Interviewer: The target is UPF0102 protein F8C82_14500 from Flavobacteriia, and the binder is a nanobody.

Target sequence: MKNTKQNIGSEGENLAATHLKSLGYEIIGRNLRIKNDELDILAKDGEMLVFVEVKTRVSDTYGVPEDFVNYQKEQHMIRFAENYIFENDWRGESRFDIVAVHYQGRNTVLRHIVDAFYPSA

Starting design: EVQLQASGGGFVQPGGSLRLSCAASGATDNVPATGWFRQAPGKEREFVSAIPWKSPNKHYYADSVKGRFTISRDNSKNTVYLQMNSLRAEDTATYYCAWYGPLSSDLFRFYWGQGTQVTVSS

Modelled complex:
Amino acid sequence: MKNTKQNIGSEGENLAATHLKSLGYEIIGRNLRIKNDELDILAKDGEMLVFVEVKTRVSDTYGVPEDFVNYQKEQHMIRFAENYIFENDWRGESRFDIVAVHYQGRNTVLRHIVDAFYPSA
Amino acid sequence: EVQLQASGGGFVQPGGSLRLSCAASGATDNVPATGWFRQAPGKEREFVSAIPWKSPNKHYYADSVKGRFTISRDNSKNTVYLQMNSLRAEDTATYYCAWYGPLSSDLFRFYWGQGTQVTVSS
Repeated sequence: MKNTKQNIGSEGENLAATHLKSLGYEIIGRNLRIKNDELDILAKDGEMLVFVEVKTRVSDTYGVPEDFVNYQKEQHMIRFAENYIFENDWRGESRFDIVAVHYQGRNTVLRHIVDAFYPSA
Repeated sequence: EVQLQASGGGFVQPGGSLRLSCAASGATDNVPATGWFRQAPGKEREFVSAIPWKSPNKHYYADSVKGRFTISRDNSKNTVYLQMNSLRAEDTATYYCAWYGPLSSDLFRFYWGQGTQVTVSS
């Protein structure tokens, strides 16, 4: 298994998608782009549309990764979601999640931050 | 620390069957093995099948293996099985079992076993 930054990022997205599937989410798309905005994973949790950003980190230490606690909202995700909802006439509920993947040698720690931020009105 | 031992790989002709098993040992109380992944040379590790911790009666499969593979789990033995039928050349890969579960309300961990090689060729 390659451990370059690019390969780790792609594997991180695969692990995040696997996590979401294990929760019963339907994966609608991955690596989506509208204009200049990107989204890592688009999913549904029942009737809820979920916009997911995947963050990947590598560490030499084992333990709970403290980096995962301070994620800030991402304007590009908000713009993507606004455009997606408009283009598809989505009338249901939606939310923003962050999935942080931290590699620790042979172990991988994942934090799923449900409803990680809320767009301003 | 959880240790996972995957076994049951081998060489098989297209259309054949294999049964993989993965036994967990070490500090395994309340930490069941949850799924299977595979990696072919030069490709990313991909999802094969899982039993979700929140809905253990639901079994999930990658589209490429639906109808051919069956996952099962024996909680009393901390063992996960993957029955692979109607094998194809594209199923050739190293198969990894993974324990995957919550550490807290929003923190989860993948524990990976040693892989077992499955080779499907005529």

How does the starting design sit on the target?

Designer: It has no reliably predicted placement. Every structure and effect on binding here comes from computer prediction, not measurement. Residues are numbered sequentially along each chain, without an antibody numbering scheme.

Interviewer: The first candidate is Y100N+D106Y, in the binder's CDR3 loop. What happens?

Designer: Neither original residue has contacts we can trust. The pair is predicted to weaken binding, so the start remains the running best. The placement is still uncertain, leaving no structural explanation.

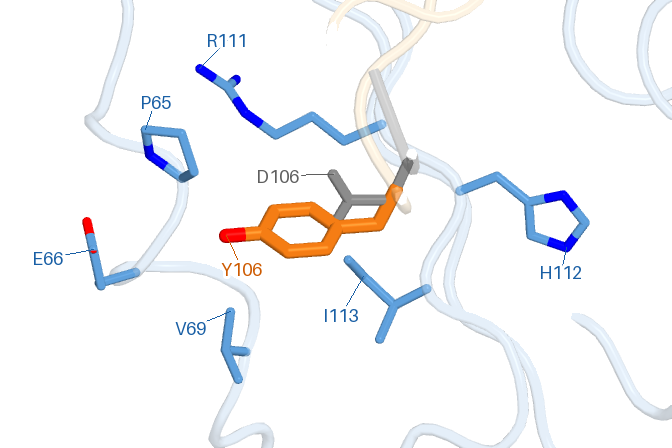
D106Y is shown with target E66, R111 and H112, with the old side chain gray, the new one orange and target residues blue. These views use one predicted model apiece and draw its polar contacts as dashes; a bond that most other predictions lack is treated as absent in the text.

Interviewer: What about D106W+F110Q?

Designer: These CDR3 residues also lack assignable partners. The candidate is expected to be a weaker binder and is dropped. It finds no dependable placement, and neither substitution can be singled out.

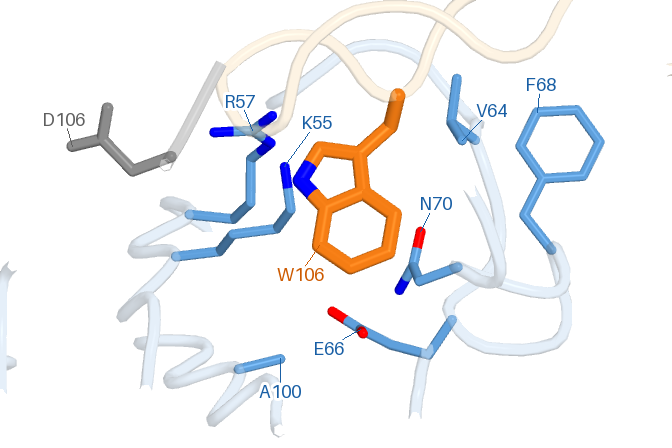
D106W is shown with target K55, R57, E66 and F68, with the old binder laid onto the new pose.

Interviewer: And Y100V+D106Y?

Designer: Again the old contacts are unknown, and the pair is expected to reduce affinity. With the placement unresolved, I can't say why. The start stays.

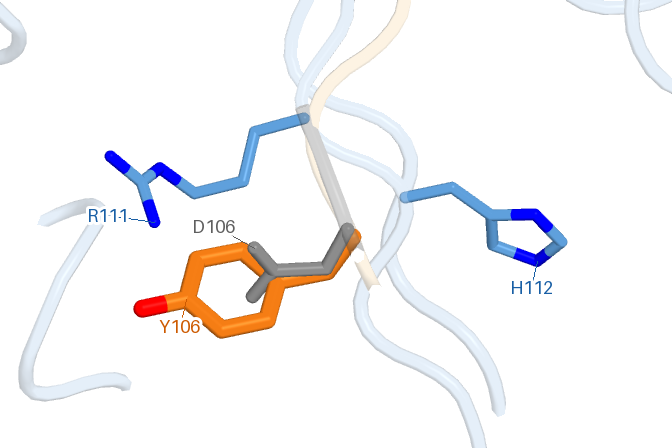
D106Y is shown with target R111 and H112.

Interviewer: What does P52L do in CDR2?

Designer: The proline has no trustworthy contacts. Replacing it is predicted to strengthen binding, making this the running best. The nanobody now has a well-defined placement, with L52 against S22 on a target helix. Leucine's longer reach may help, as may releasing proline's constraint on the backbone.

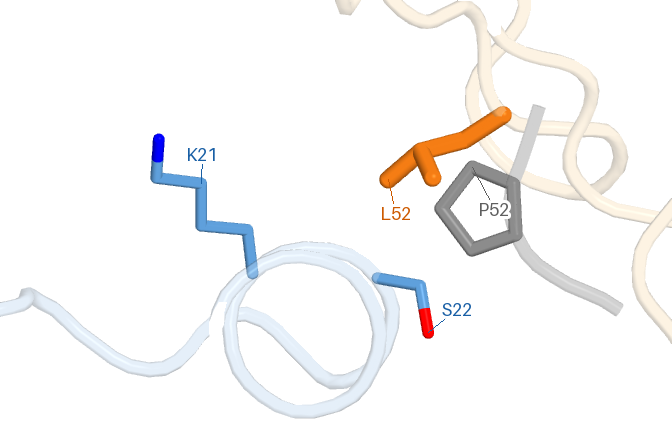
P52L is shown with target K21 and S22.

Interviewer: How does L107F fare in CDR3?

Designer: Binder L107 rests against V109 and R111 on a target strand. Predicted affinity is about unchanged, so leucine stays. Phenylalanine meets the same residues, suggesting that its extra bulk adds little.

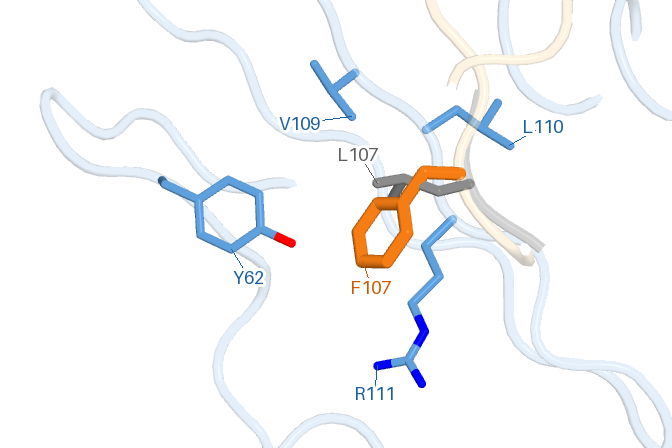
L107F is shown with target Y62, V109, L110 and R111.

Interviewer: And P102R+R109T?

Designer: Binder P102 has no consistent partner, while R109 only grazes target N107, T108 and V109. The pair is expected to enhance affinity and is carried forward. R102 makes no lasting contact either, but T109 hydrogen-bonds to the backbone of target T108. Elsewhere, binder R45 loses its salt bridge to target E11. A compact, strand-favoring threonine may suit this spot, though the two substitutions aren't separated.

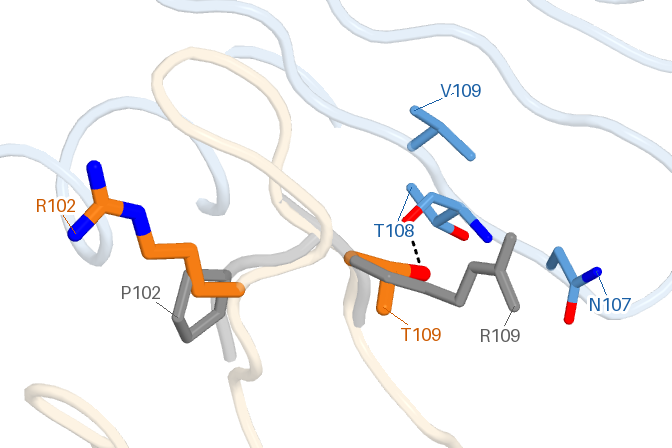
P102R+R109T is shown with target N107, T108 and V109.

Interviewer: What happens with L107D?

Designer: The leucine still lies against target V109 and R111. Aspartate is predicted to weaken binding and isn't kept. It touches target V109 and forms a salt bridge with R111, while binder D106 loses its own bridge to R111 and its backbone hydrogen bond with target H112. Binder E44 gains a hydrogen bond to target S10, and R45 regains its bridge to E11, evidently without compensating. Position 107 may prefer a nonpolar side chain to an acid competing with its neighbor.

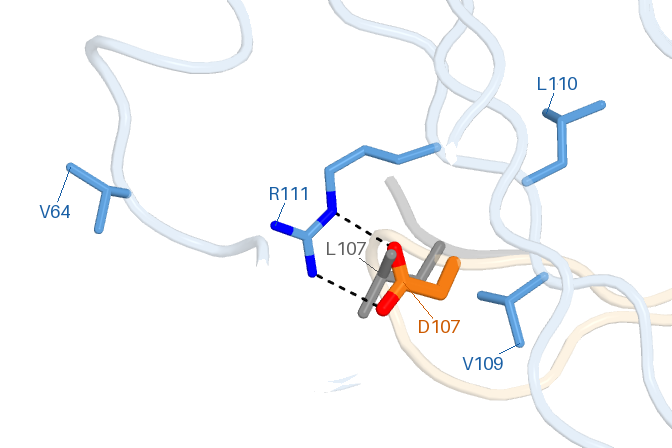
L107D is shown with target V64, V109, L110 and R111.

Interviewer: What about A33L in CDR1?

Designer: The alanine just brushes target S22. This candidate is expected to be a stronger binder and becomes the running best. L33 lies against both T18 and S22, about a turn apart on the target helix, probably filling space that alanine cannot reach.

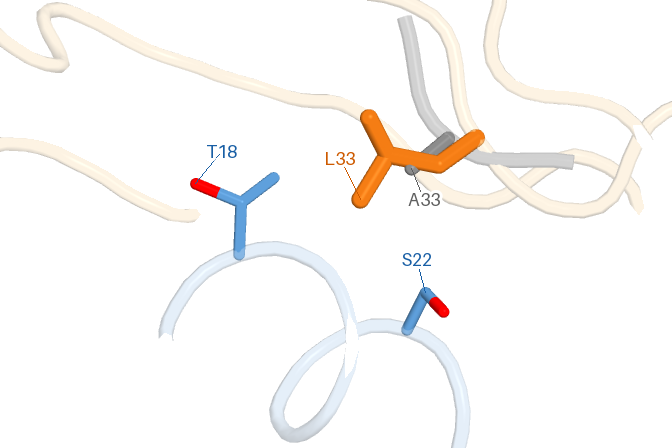
A33L is shown with target T18 and S22.

Interviewer: And F110S in CDR3?

Designer: Binder F110 sits against target L15 and T18, and its backbone hydrogen-bonds to that of target T108. Serine is expected to reduce affinity sharply, so phenylalanine stays. The complex no longer has a reliable arrangement. Serine could make the same backbone bond in principle, so losing the ring's nonpolar packing is the likelier cause.

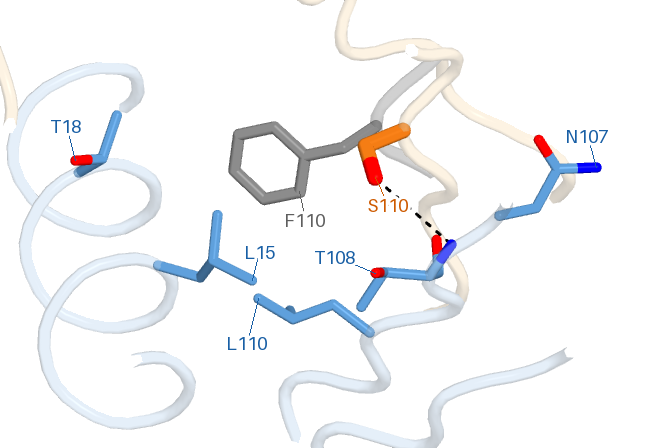
F110S is shown with target L15, T18, T108 and L110.

Interviewer: How about T109A+Y111P?

Designer: Binder T109 hydrogen-bonds to the backbone of target T108, and Y111 skims target N107. The pair is predicted to weaken binding greatly and is discarded. The placement becomes uncertain. Proline restricts the backbone and lacks an amide hydrogen, so it may distort the segment running beside the target strand, but losing threonine could also matter.

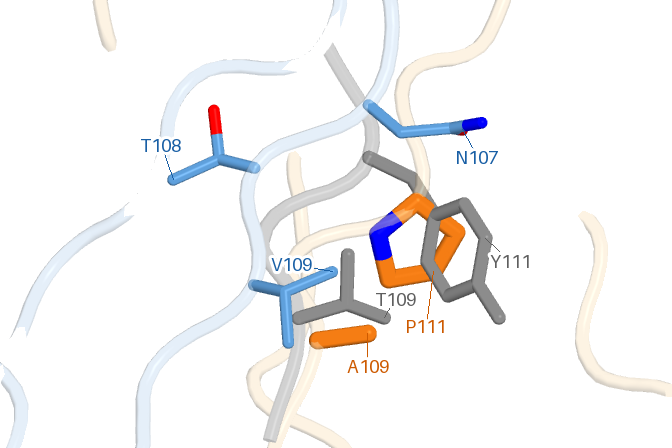
T109A+Y111P is shown with target N107, T108 and V109.

Interviewer: What comes of L33T+F108I?

Designer: Binder L33 covers target T18 and S22. Binder F108 contacts target H19 and L110 and shares a backbone hydrogen bond with L110. The candidate is expected to be a far weaker binder, leaving the running best unchanged. No new contacts can be trusted. Both side chains shrink and branch closer to the backbone, which may spoil packing at either site.

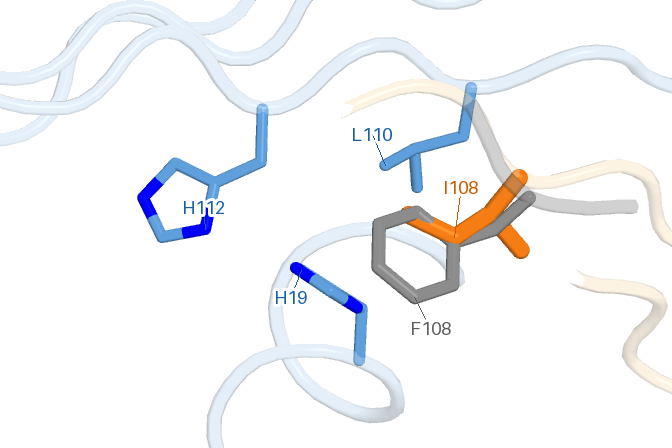
F108I is shown with target H19, L110 and H112.

Interviewer: And D106Y+F108E?

Designer: Binder D106 lies against target R111, forms a salt bridge with it, and pairs backbones with H112. F108 has the contacts just described. Together these substitutions are expected to reduce affinity severely, and neither is kept. The nanobody loses its defined placement. Putting a charge where a ring meets target L110 is plausibly costly, though D106Y may contribute.

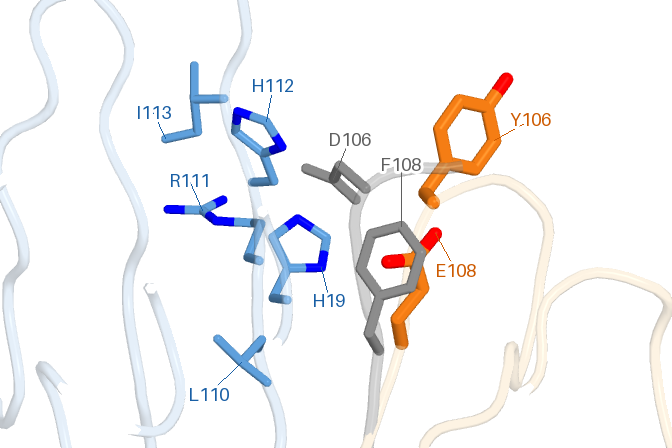
D106Y+F108E is shown with target H19, L110, R111 and H112.

Interviewer: What about L107V+T109V?

Designer: In the running best, L107 leans on target R111, and T109 bonds to the backbone of target T108. The pair is predicted to strengthen binding, and both valines carry forward. Binder V107 only lightly meets target V109, L110 and R111, while the binder's V109 trades the hydrogen bond for contact with target N107. Those contacts don't clearly explain the gain. Valine favors extended backbones, so it may help this segment pair with the target strand.

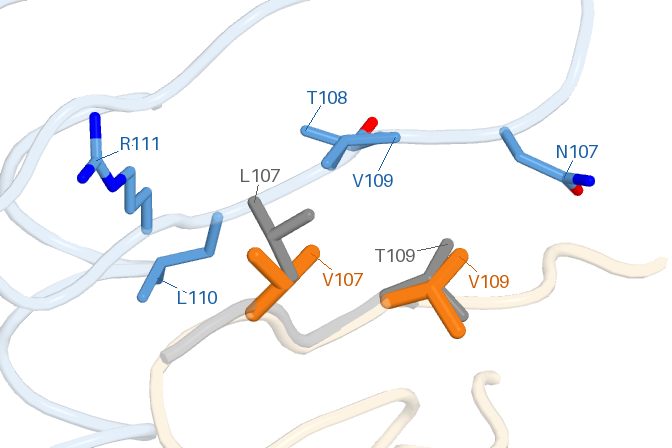
L107V+T109V is shown with target N107, T108, V109, L110 and R111.

Interviewer: How does Y111L fare?

Designer: Binder Y111 now rests against target N107. With leucine, the candidate is expected to be a weaker binder, so tyrosine stays. L111 still meets N107, but binder W112 stops packing against that residue. The tyrosine ring may help position its neighbor.

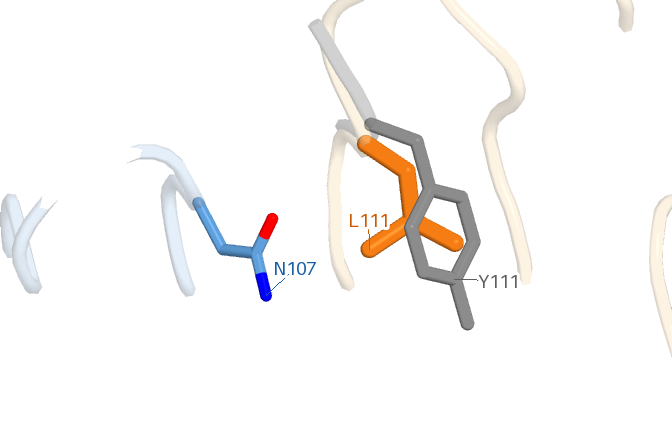
Y111L is shown with target N107.

Interviewer: And Y100H?

Designer: Binder Y100 hydrogen-bonds to target H19 and lies against H19 and S22. Histidine is expected to enhance affinity, giving a new running best. It keeps the bond and packing with H19 but gives up S22, while binder F108 gains contact with target H112. The smaller ring may preserve the polar interaction while letting nearby side chains settle.

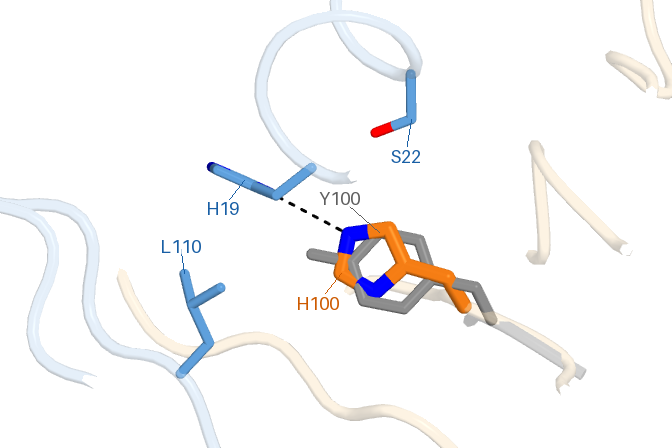
Y100H is shown with target H19, S22 and L110.

Interviewer: What does D106G+V107L do?

Designer: Binder D106 has its packing and salt bridge with target R111 and its backbone bond with H112, while V107 grazes target V109, L110 and R111. Binding is predicted to stay about level, so the running best stands. G106 has no persistent contact, L107 sits against target V109 and R111, and binder F108 loses target H112. Either leucine offsets those losses or the aspartate's contacts matter less than they appear to.

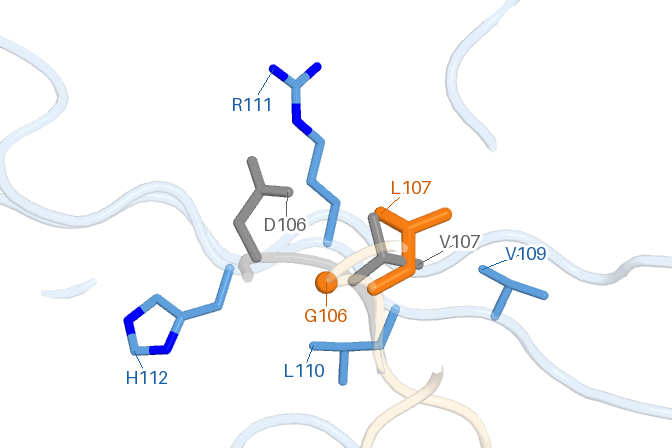
D106G+V107L is shown with target V109, L110, R111 and H112.

Interviewer: What about P32L+G101F?

Designer: P32 in CDR1 scarcely reaches target S22, and G101 in CDR3 has no regular partner. This candidate is expected to be a stronger binder, and both substitutions are kept. L32 settles against S22, while F101 makes no sustained target contact. Better coverage of the helix is a plausible reason, but phenylalanine could also be shaping the loop.

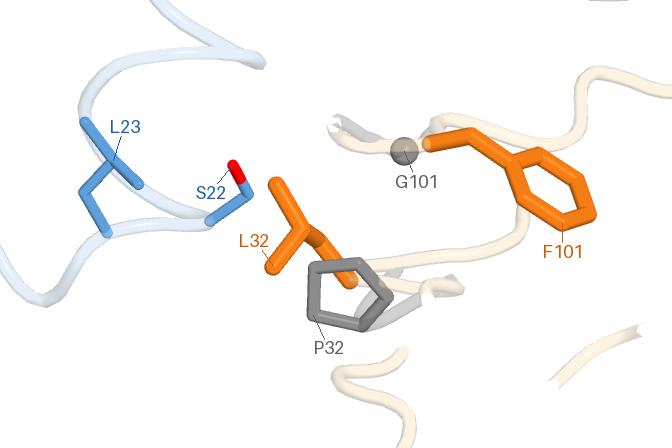
P32L+G101F is shown with target S22 and L23.

Interviewer: And L32F?

Designer: That leucine rests on target S22. Phenylalanine is predicted to weaken binding and isn't adopted. It reaches target L23 as well as S22, and binder E44 and D106 gain packing with target N7 and R111, respectively. However, binder F108 loses target H112. The larger ring may shift the interface into a poorer fit despite the added contacts.

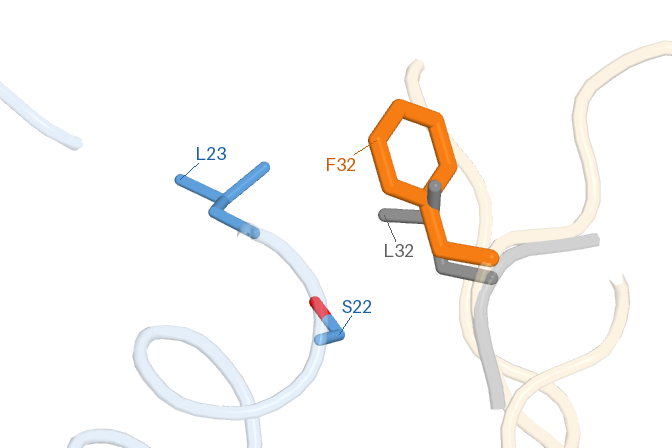
L32F is shown with target S22 and L23.

Interviewer: Which design is best overall?

Designer: The one carrying P32L+A33L+P52L+Y100H+G101F+P102R+L107V+R109V. It is expected to be a far stronger binder than the start, and its interface is predicted with confidence.

Final design: EVQLQASGGGFVQPGGSLRLSCAASGATDNVLLTGWFRQAPGKEREFVSAILWKSPNKHYYADSVKGRFTISRDNSKNTVYLQMNSLRAEDTATYYCAWHFRLSSDVFVFYWGQGTQVTVSS

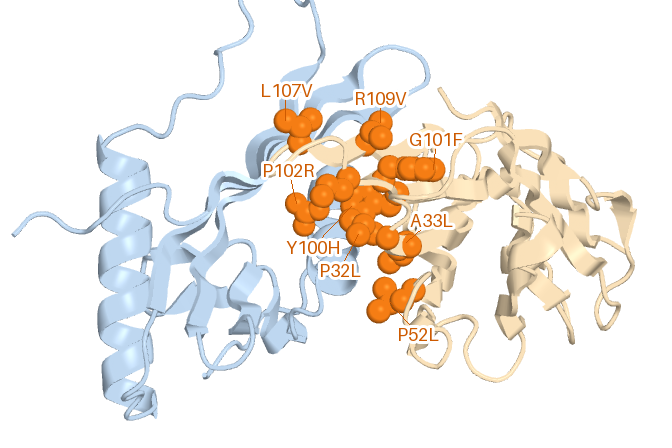
The final complex is shown with the target pale blue, the binder pale orange and side chains that differ from the start as orange spheres.

Interviewer: What does this target want from a binder?

Designer: The predictions favor covering its helix while pairing with its strand. On the helix, binder leucines 32, 33 and 52 gather around target S22, and H100 supplies a compact hydrogen-bonding ring for target H19. The framework contributes too, with F37 on target L15, Y60 on K21, and E44 and R45 at E11.

Along the strand, binder D106, F108 and F110 make backbone hydrogen bonds to target H112, L110 and T108, respectively. Both phenylalanines also reach the helix. The case for keeping F110 is direct, whereas F108 is only replaced alongside other substitutions. Valines at binder 107 and 109 are favored as a pair, with aromatic Y111 and W112 beside target N107. D106's salt bridge appears dispensable, at least with leucine next door.

The predictions argue against aspartate at binder 107, serine at 110, leucine at 111 and phenylalanine at 32, and against the combinations that remove F108's ring or put proline at 111. They favor nonpolar side chains sized to fit, on a CDR3 backbone able to lie along the target strand.